# An antibody Fv against the Doc toxin

## The binding site

The starting design is an antibody Fv modelled against a largely helical face of Doc (death on curing), a toxin from Marinobacter. Every structure and outcome here comes from computational prediction, and no binding has been measured.

Target: MKPWKVILTDAALTDLDAILETTLEEFGTLQLKRYTEQIERAIRELEEAGNLAPLLKQRPDIRPGIATYPLAREGKASPHQFYLKMENDAHNQSIIILRVLHQRMDPEAHL

Starting design: VH: QVQLVQSGAEVKKPGASVKVSCKASGYIFTHYLIHWVRQAPGQGLEWMGYILPSSGRTKYNEKFKGKATMTSDTSASTAYMELSSLRSDDTAVYYCARDREGVHGFAYWGQGTTVTVSS VL: DIVMTQSPSTLSASVGDRVTITCKASQSVGIYLAWYQQKPGKAPKLLISDASRLLSGVPSRFSGSGSGTEFTLTISSLQPDDFATYFCQQVVSDTHTFGQGTKLEIK

Predicted complex (target, then binder):
């Protein structure tokens, strides 16, 4: 079985850039390292497990086909989550990260 | 395999400038700080500053403000450090460095770039 | 900025000796201290992170201890390959300051 390909849209990449810059400016290099590692860990989890990733939550209440995946893990606070959709057809298994938003933001205003 | 490859040695006259490059490979370039470290002949290591390539945000050691300018080119996965108004006491080896996942400290180093300032 | 002060500046020792290098921070750095080894003409090599955590491939004769403001690097039985300069570095503040270095020389 192949790992899932995780693809970030231009909007998701821009969200990540802003998050990393804000983290560095407000909290410093140690927190930047922590947050970068959380982001990369979440991406690896999605690559390895795909639609079976244990923290994946389907969100048809936001939009059909949308799911969320949190960055927070036990003992490590993180206020952001991935908003994503999945493509699983005969030719590829991919997860498209559409946005990376603070959990207090209105996702419908940003999707 | 994370790799940092620096540009070659430079010999400059006082008053000139030099731009040292650090080409990164094997990781997501925009996600990690690139730090610059100076070592004058026979001397210790001095942290000069960092750049976050995703935004271009920098922080400089106060000693090097006005002397060093750190930039990056994300399309080339390359960080740069320019030294201006060179003096003989700017003669040193200049390193780029990066931490490693799960490790606090600089686990990856460039090979160093020797800059010599002489008349 | 957090000032890192190493002692001694130079240490002469023989193969087989137990050696200790100290590093003092001007304010608490918690456990966020790294130790490096550097040989002439080479980039520094990270030996220890988080004060006491040995990196993979580093010989077990190296150990680190301490927290807060005082830290030690110990080599339990000095080998010929260990003659080098050693640096501590705080990695808690954004300025990542280094100690001045300790040159370990053969007696």

Binder residues carry H: for the heavy chain or L: for the light, and target residues have no prefix. Numbering is sequential along each chain.

In CDR-H1, H:H31 rests against L20 and H:Y32 hydrogen-bonds to E40. CDR-H2 lays H:L52 over L20 and L24, while H:R57 forms salt bridges with E21 and E25. CDR-H3 gathers around K33, whose charge pairs with H:D99, and the light chain meets T29 and L30.

## CDR-H1 and the neighbouring CDR-H2

In trial 1, changing H to F at position H:31 greatly increases predicted affinity. The histidine touches L20, whereas phenylalanine lies against L16, T36, I39 and E40. Its larger, nonpolar ring probably buries this mostly hydrophobic patch more effectively. Elsewhere, H:L52 gains contact with E21, and H:D99 sits less closely against K33. The mutation is carried forward.

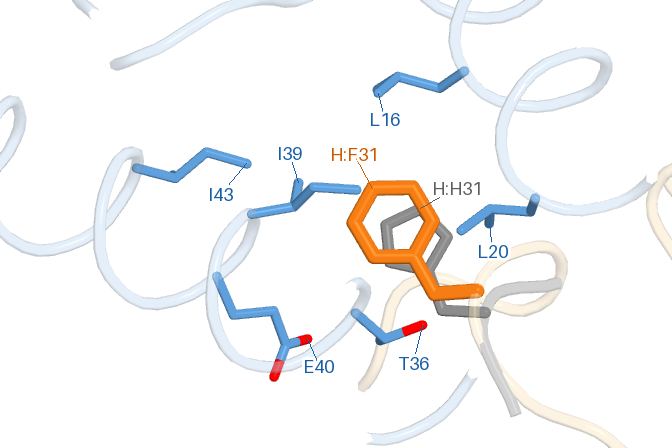
H to F at position H:31, with the old side chain gray, the new one orange, and target residues including L16, L20, T36 and I39 blue. Only one of the repeated predictions is pictured each time, with dashes for its possible hydrogen bonds; the text goes by what most predictions agree on, which may be fewer bonds.

Trial 2 combines S to N at position H:54 with V to G at position L:92, and the pair is predicted to bind better. Serine only touches D17, while the longer asparagine also hydrogen-bonds to it. Position L:92 grazes L30 with either residue, but nearby L:D94 now reaches G28 and L:H96 trades its packing against T29 for a hydrogen bond. Either mutation could supply the gain, and both are kept.

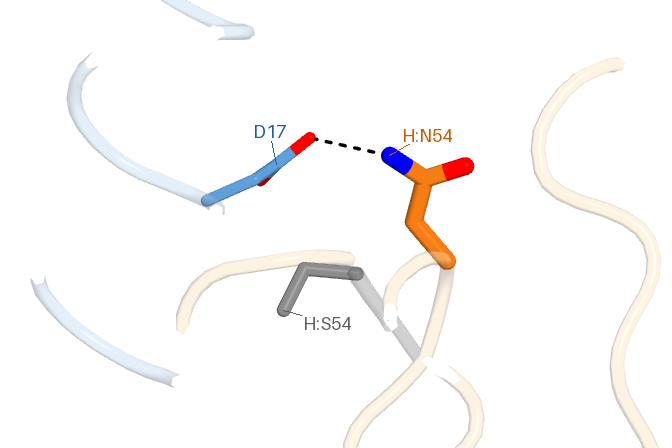
S to N at position H:54, beside target D17.

For trial 3, F to M at position H:31 with Y to M at position H:32, the model expects binding to fall sharply. H:M31 touches L20, T36 and I39 but gives up L16 and E40. H:M32 lacks the tyrosine's hydrogen bond to E40 and hardly meets the target. Two rigid rings have become flexible chains, though the cost of each cannot be separated. Neither mutation is kept.

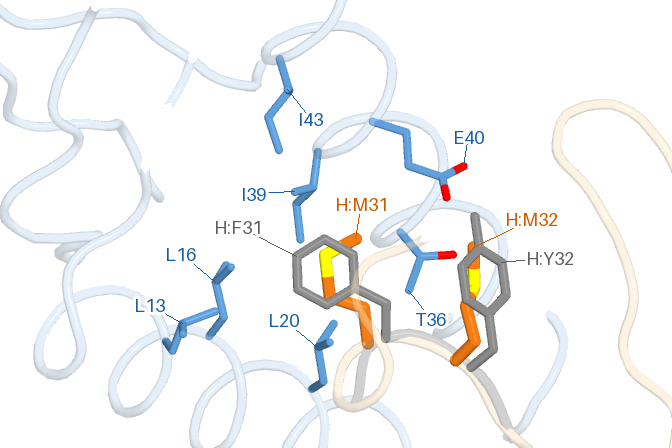
F to M at position H:31 and Y to M at position H:32, with target L16, L20, T36, I39 and E40.

In trial 4, changing F to L at position H:31 leaves predicted affinity about the same. Leucine loses L16, keeps I39 and E40, and makes a backbone hydrogen bond with T36. A branched hydrophobic side chain can apparently stand in for the ring. The best design so far retains phenylalanine.

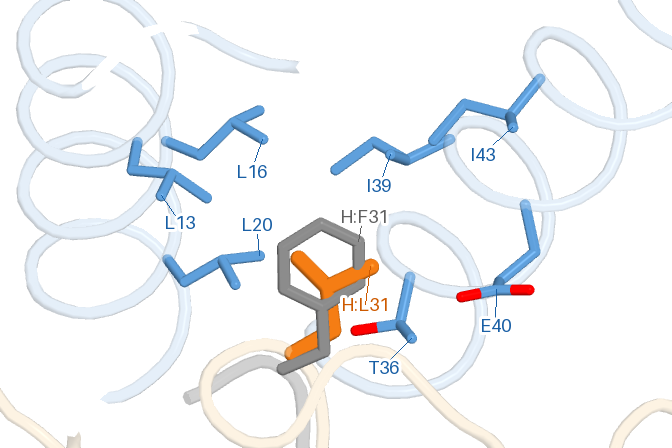
F to L at position H:31, with target L16, T36, I39 and E40.

Trial 5, L to M at position H:52, makes the modelled binding worse. Methionine preserves the contacts with L20, E21 and L24 and even adds L32, so the contacts do not explain the decline. One possibility is the cost of ordering a more flexible side chain. Leucine stays.

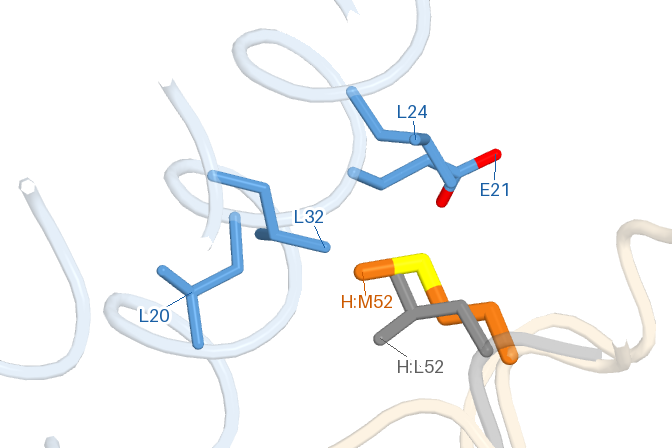
L to M at position H:52, with target L20, E21, L24 and L32.

## Around target K33, T29 and D17

For trial 6, T to Y at position H:30 with D to G at position H:99, binding is expected to fall steeply. Tyrosine exchanges the threonine's hydrogen bond to D17 for contact with L13, and glycine removes the salt bridge and packing with K33. H:F31 also trades E40 for I43, and H:L52 loses E21. Leaving the target lysine without its charge partner is a plausible cause, but the trial does not isolate it. Both mutations are dropped.

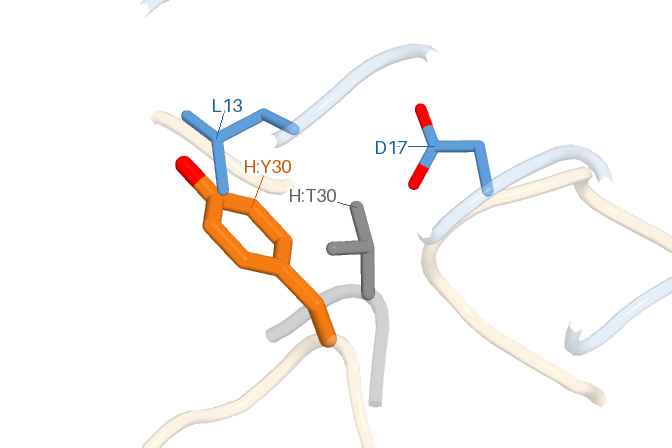
T to Y at position H:30, with target L13 and D17.

In trial 7, changing D to F at position L:94 greatly decreases predicted affinity. The aspartate sits against G28 and T29, hydrogen-bonding to both the backbone and side chain of T29. Phenylalanine cannot make those bonds and may be too bulky here. The model finds no reliable placement for this variant, so the explanation rests on the old contacts alone. Aspartate is retained.

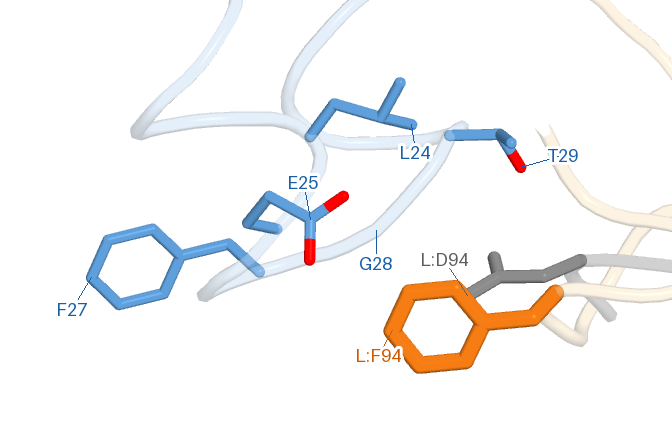
D to F at position L:94, with target F27, G28 and T29.

Trial 8, F to Y at position H:31, is predicted to make the Fv bind far worse. Tyrosine keeps L16, touches L20 and makes a backbone hydrogen bond with T36, but leaves I39 and E40. H:T30 and H:N54 lose their hydrogen bonds to D17, and H:L52 loses E21. The only chemical addition is a hydroxyl, which this patch seems to accommodate poorly. Phenylalanine stays.

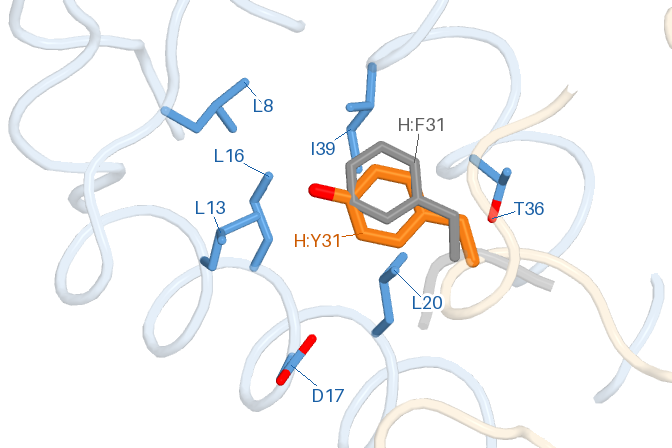
F to Y at position H:31, with target L16, D17, L20, T36 and I39.

For trial 9, N to G at position H:54 with S to P at position H:55, the model expects binding to rise. Glycine gives up the hydrogen bond to D17, while proline covers both D17 and E21, where serine meets only E21. H:F31 gains I43, although H:T30 loses its bond to D17 and H:L52 its contact with E21. Glycine followed by proline may favor a turn that fits the helix well enough to outweigh the lost bonds. Both mutations enter the best design so far.

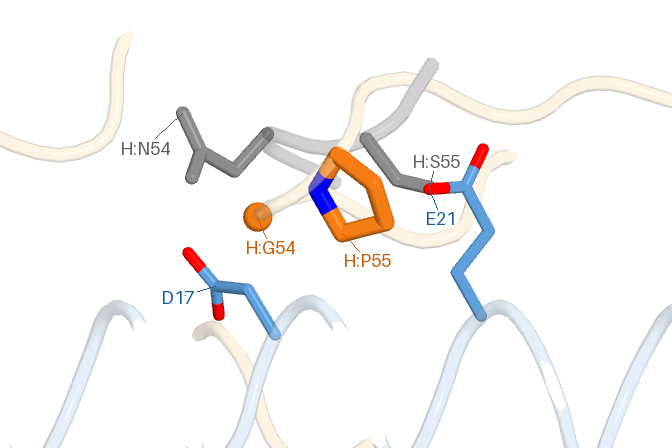
N to G at position H:54 and S to P at position H:55, with target D17 and E21.

## Across the heavy-chain loops

In trial 10, introducing Y to L at position H:50 and R to H at position H:100 leaves predicted affinity essentially unchanged. The shorter leucine only brushes L24 and T29, which the tyrosine covers. Histidine preserves the hydrogen bond to K33, as suits an interaction made through the backbone.

Around them, H:K59 reaches L24 and H:L52 regains E21. H:E101 leaves E37, the like-charged E40 and its salt bridge with R44, forming a backbone hydrogen bond to K33 instead. These gains and losses may cancel, and neither mutation is kept.

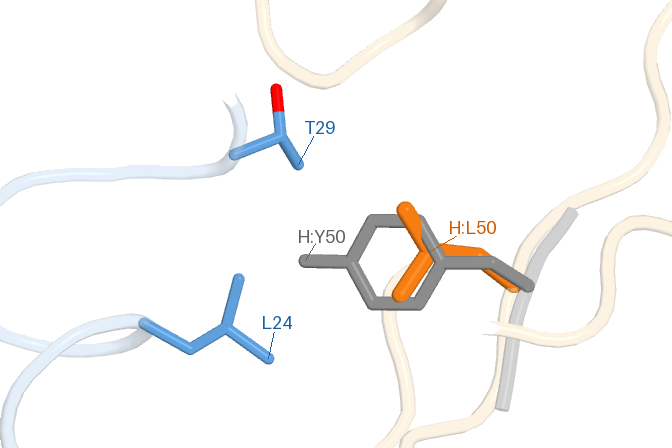
Y to L at position H:50, with target L24 and T29.

Trial 11 pairs G to L at position H:54 with H to A at position H:104, making the computed binding worse. Leucine adds contact with D17, but alanine largely loses the histidine's contact with K33. H:T30 regains its bond to D17, while H:F31 shifts from I39, E40 and I43 toward L13 and L20. Either an altered CDR-H2 turn or poorer cover of K33 could be responsible. The pair is set aside.

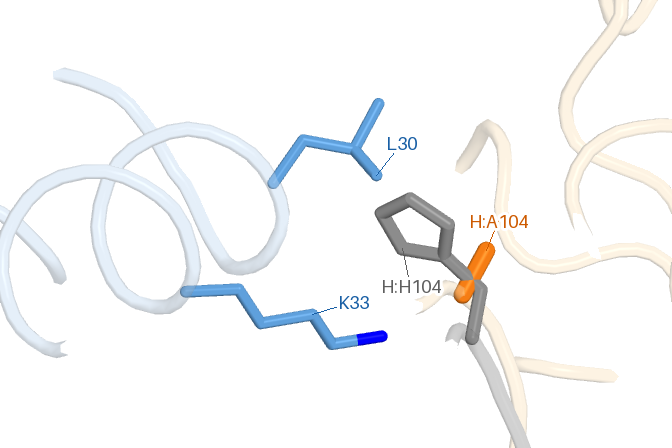
H to A at position H:104, with target L30 and K33.

For trial 12, F to Y at position H:31, now alongside H:G54 and H:P55, the model expects a large fall in binding. Tyrosine keeps L16, T36, I39 and E40 but loses I43 and the backbone hydrogen bond to T36. The contacts differ from those in trial 8, yet the outcome repeats, which suggests that the hydroxyl itself is the difficulty. Phenylalanine remains.

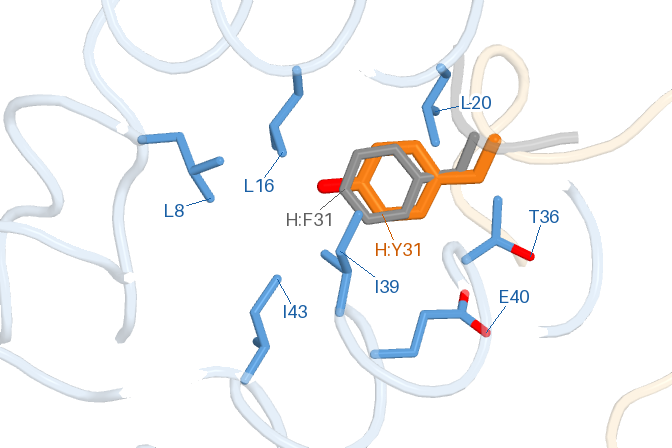
F to Y at position H:31, with target L16, T36, I39, E40 and I43.

In trial 13, introducing I to P at position H:28 and L to F at position H:33 greatly lowers predicted affinity. Isoleucine only skims L8, L13 and I43, whereas proline touches E40. Phenylalanine keeps T29 and L32 and adds L24, while H:L52 moves from L20 to L32. The contacts alone do not account for so large a loss. Proline may distort CDR-H1, or the ring may crowd its neighbours. Neither mutation is carried forward.

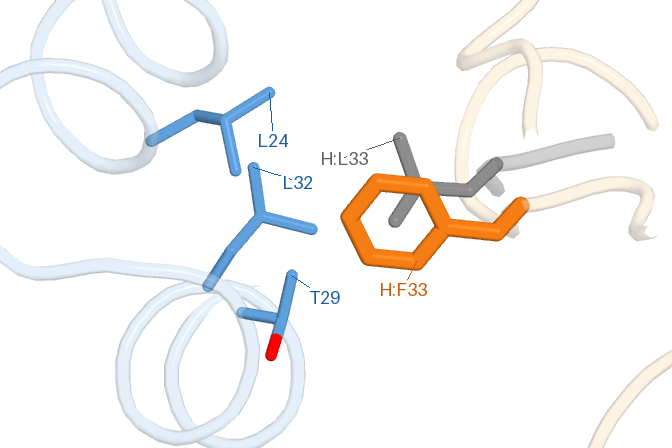
L to F at position H:33, with target L24, T29 and L32.

## CDR-H3 and the charged surface

Trial 14, E to S at position H:101 with H to D at position H:104, gives an Fv predicted to bind about as well as the best design so far. Serine loses the salt bridge to R44 and most contact with E37, but also removes a negative charge near E40. Aspartate exchanges contact with K33 for a salt bridge to R34. These effects may balance, and the pair is not adopted.

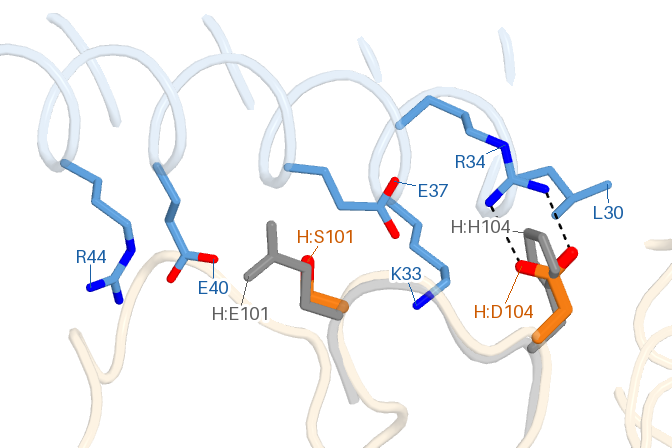
E to S at position H:101 and H to D at position H:104, with target K33, R34, E37, E40 and R44.

For trial 15, E to Y at position H:101, the model expects binding to hold. Tyrosine lies against E37 and E40, with neither the glutamate's attraction to R44 nor its repulsion from E40. The negative charge therefore seems to bring little net benefit. Glutamate stays.

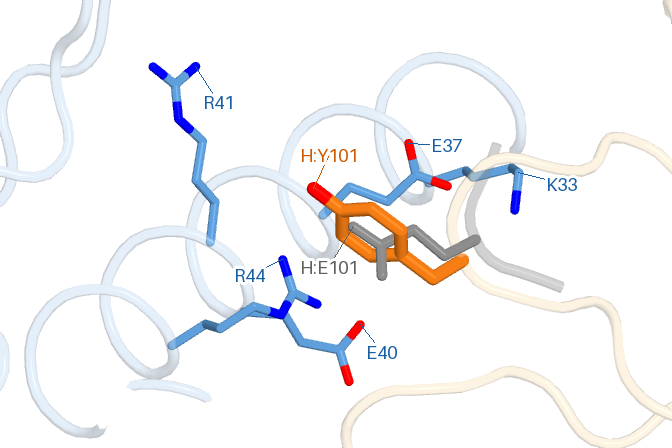
E to Y at position H:101, with target E37, E40 and R44.

## The whole interface

The best design overall comes from trial 9 and is predicted to bind far better than the start, with a confidently modelled interface. It carries H to F at position H:31, S to G at position H:54, S to P at position H:55 and V to G at position L:92.

Final design: VH: QVQLVQSGAEVKKPGASVKVSCKASGYIFTFYLIHWVRQAPGQGLEWMGYILPGPGRTKYNEKFKGKATMTSDTSASTAYMELSSLRSDDTAVYYCARDREGVHGFAYWGQGTTVTVSS VL: DIVMTQSPSTLSASVGDRVTITCKASQSVGIYLAWYQQKPGKAPKLLISDASRLLSGVPSRFSGSGSGTEFTLTISSLQPDDFATYFCQQVGSDTHTFGQGTKLEIK

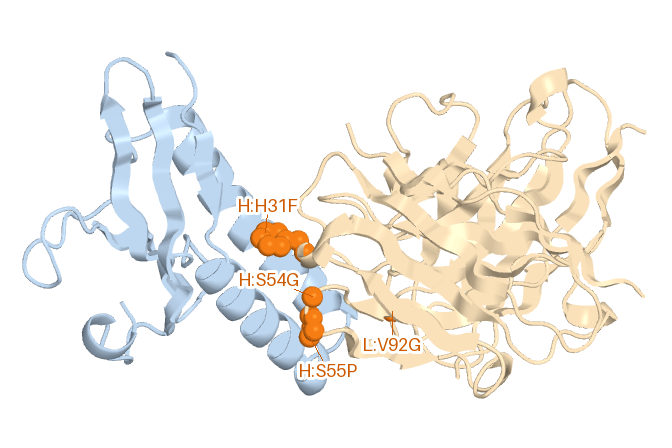
The final complex, with the target pale blue, the binder pale orange and the side chains that differ from the start as orange spheres.

The predictions most clearly favor phenylalanine or leucine at H:31, against the patch around I39. They prefer leucine to methionine at H:52, over L20 and L24, and favor glycine and proline together at H:54 and H:55. Aspartate at L:94 suits the hydrogen-bonding groups of T29. Paired mutations suggest, less directly, keeping H:Y32 at E40, H:L33 at T29 and L32, and an acidic H:D99 at K33. H:R57 pairs with E21 and E25, but its contribution is untested.

There is room for variation at H:101, and apparently at H:50 and H:100 when changed together. The predictions argue against histidine or tyrosine at H:31, phenylalanine at L:94, and replacing both rings at H:31 and H:32 with methionine.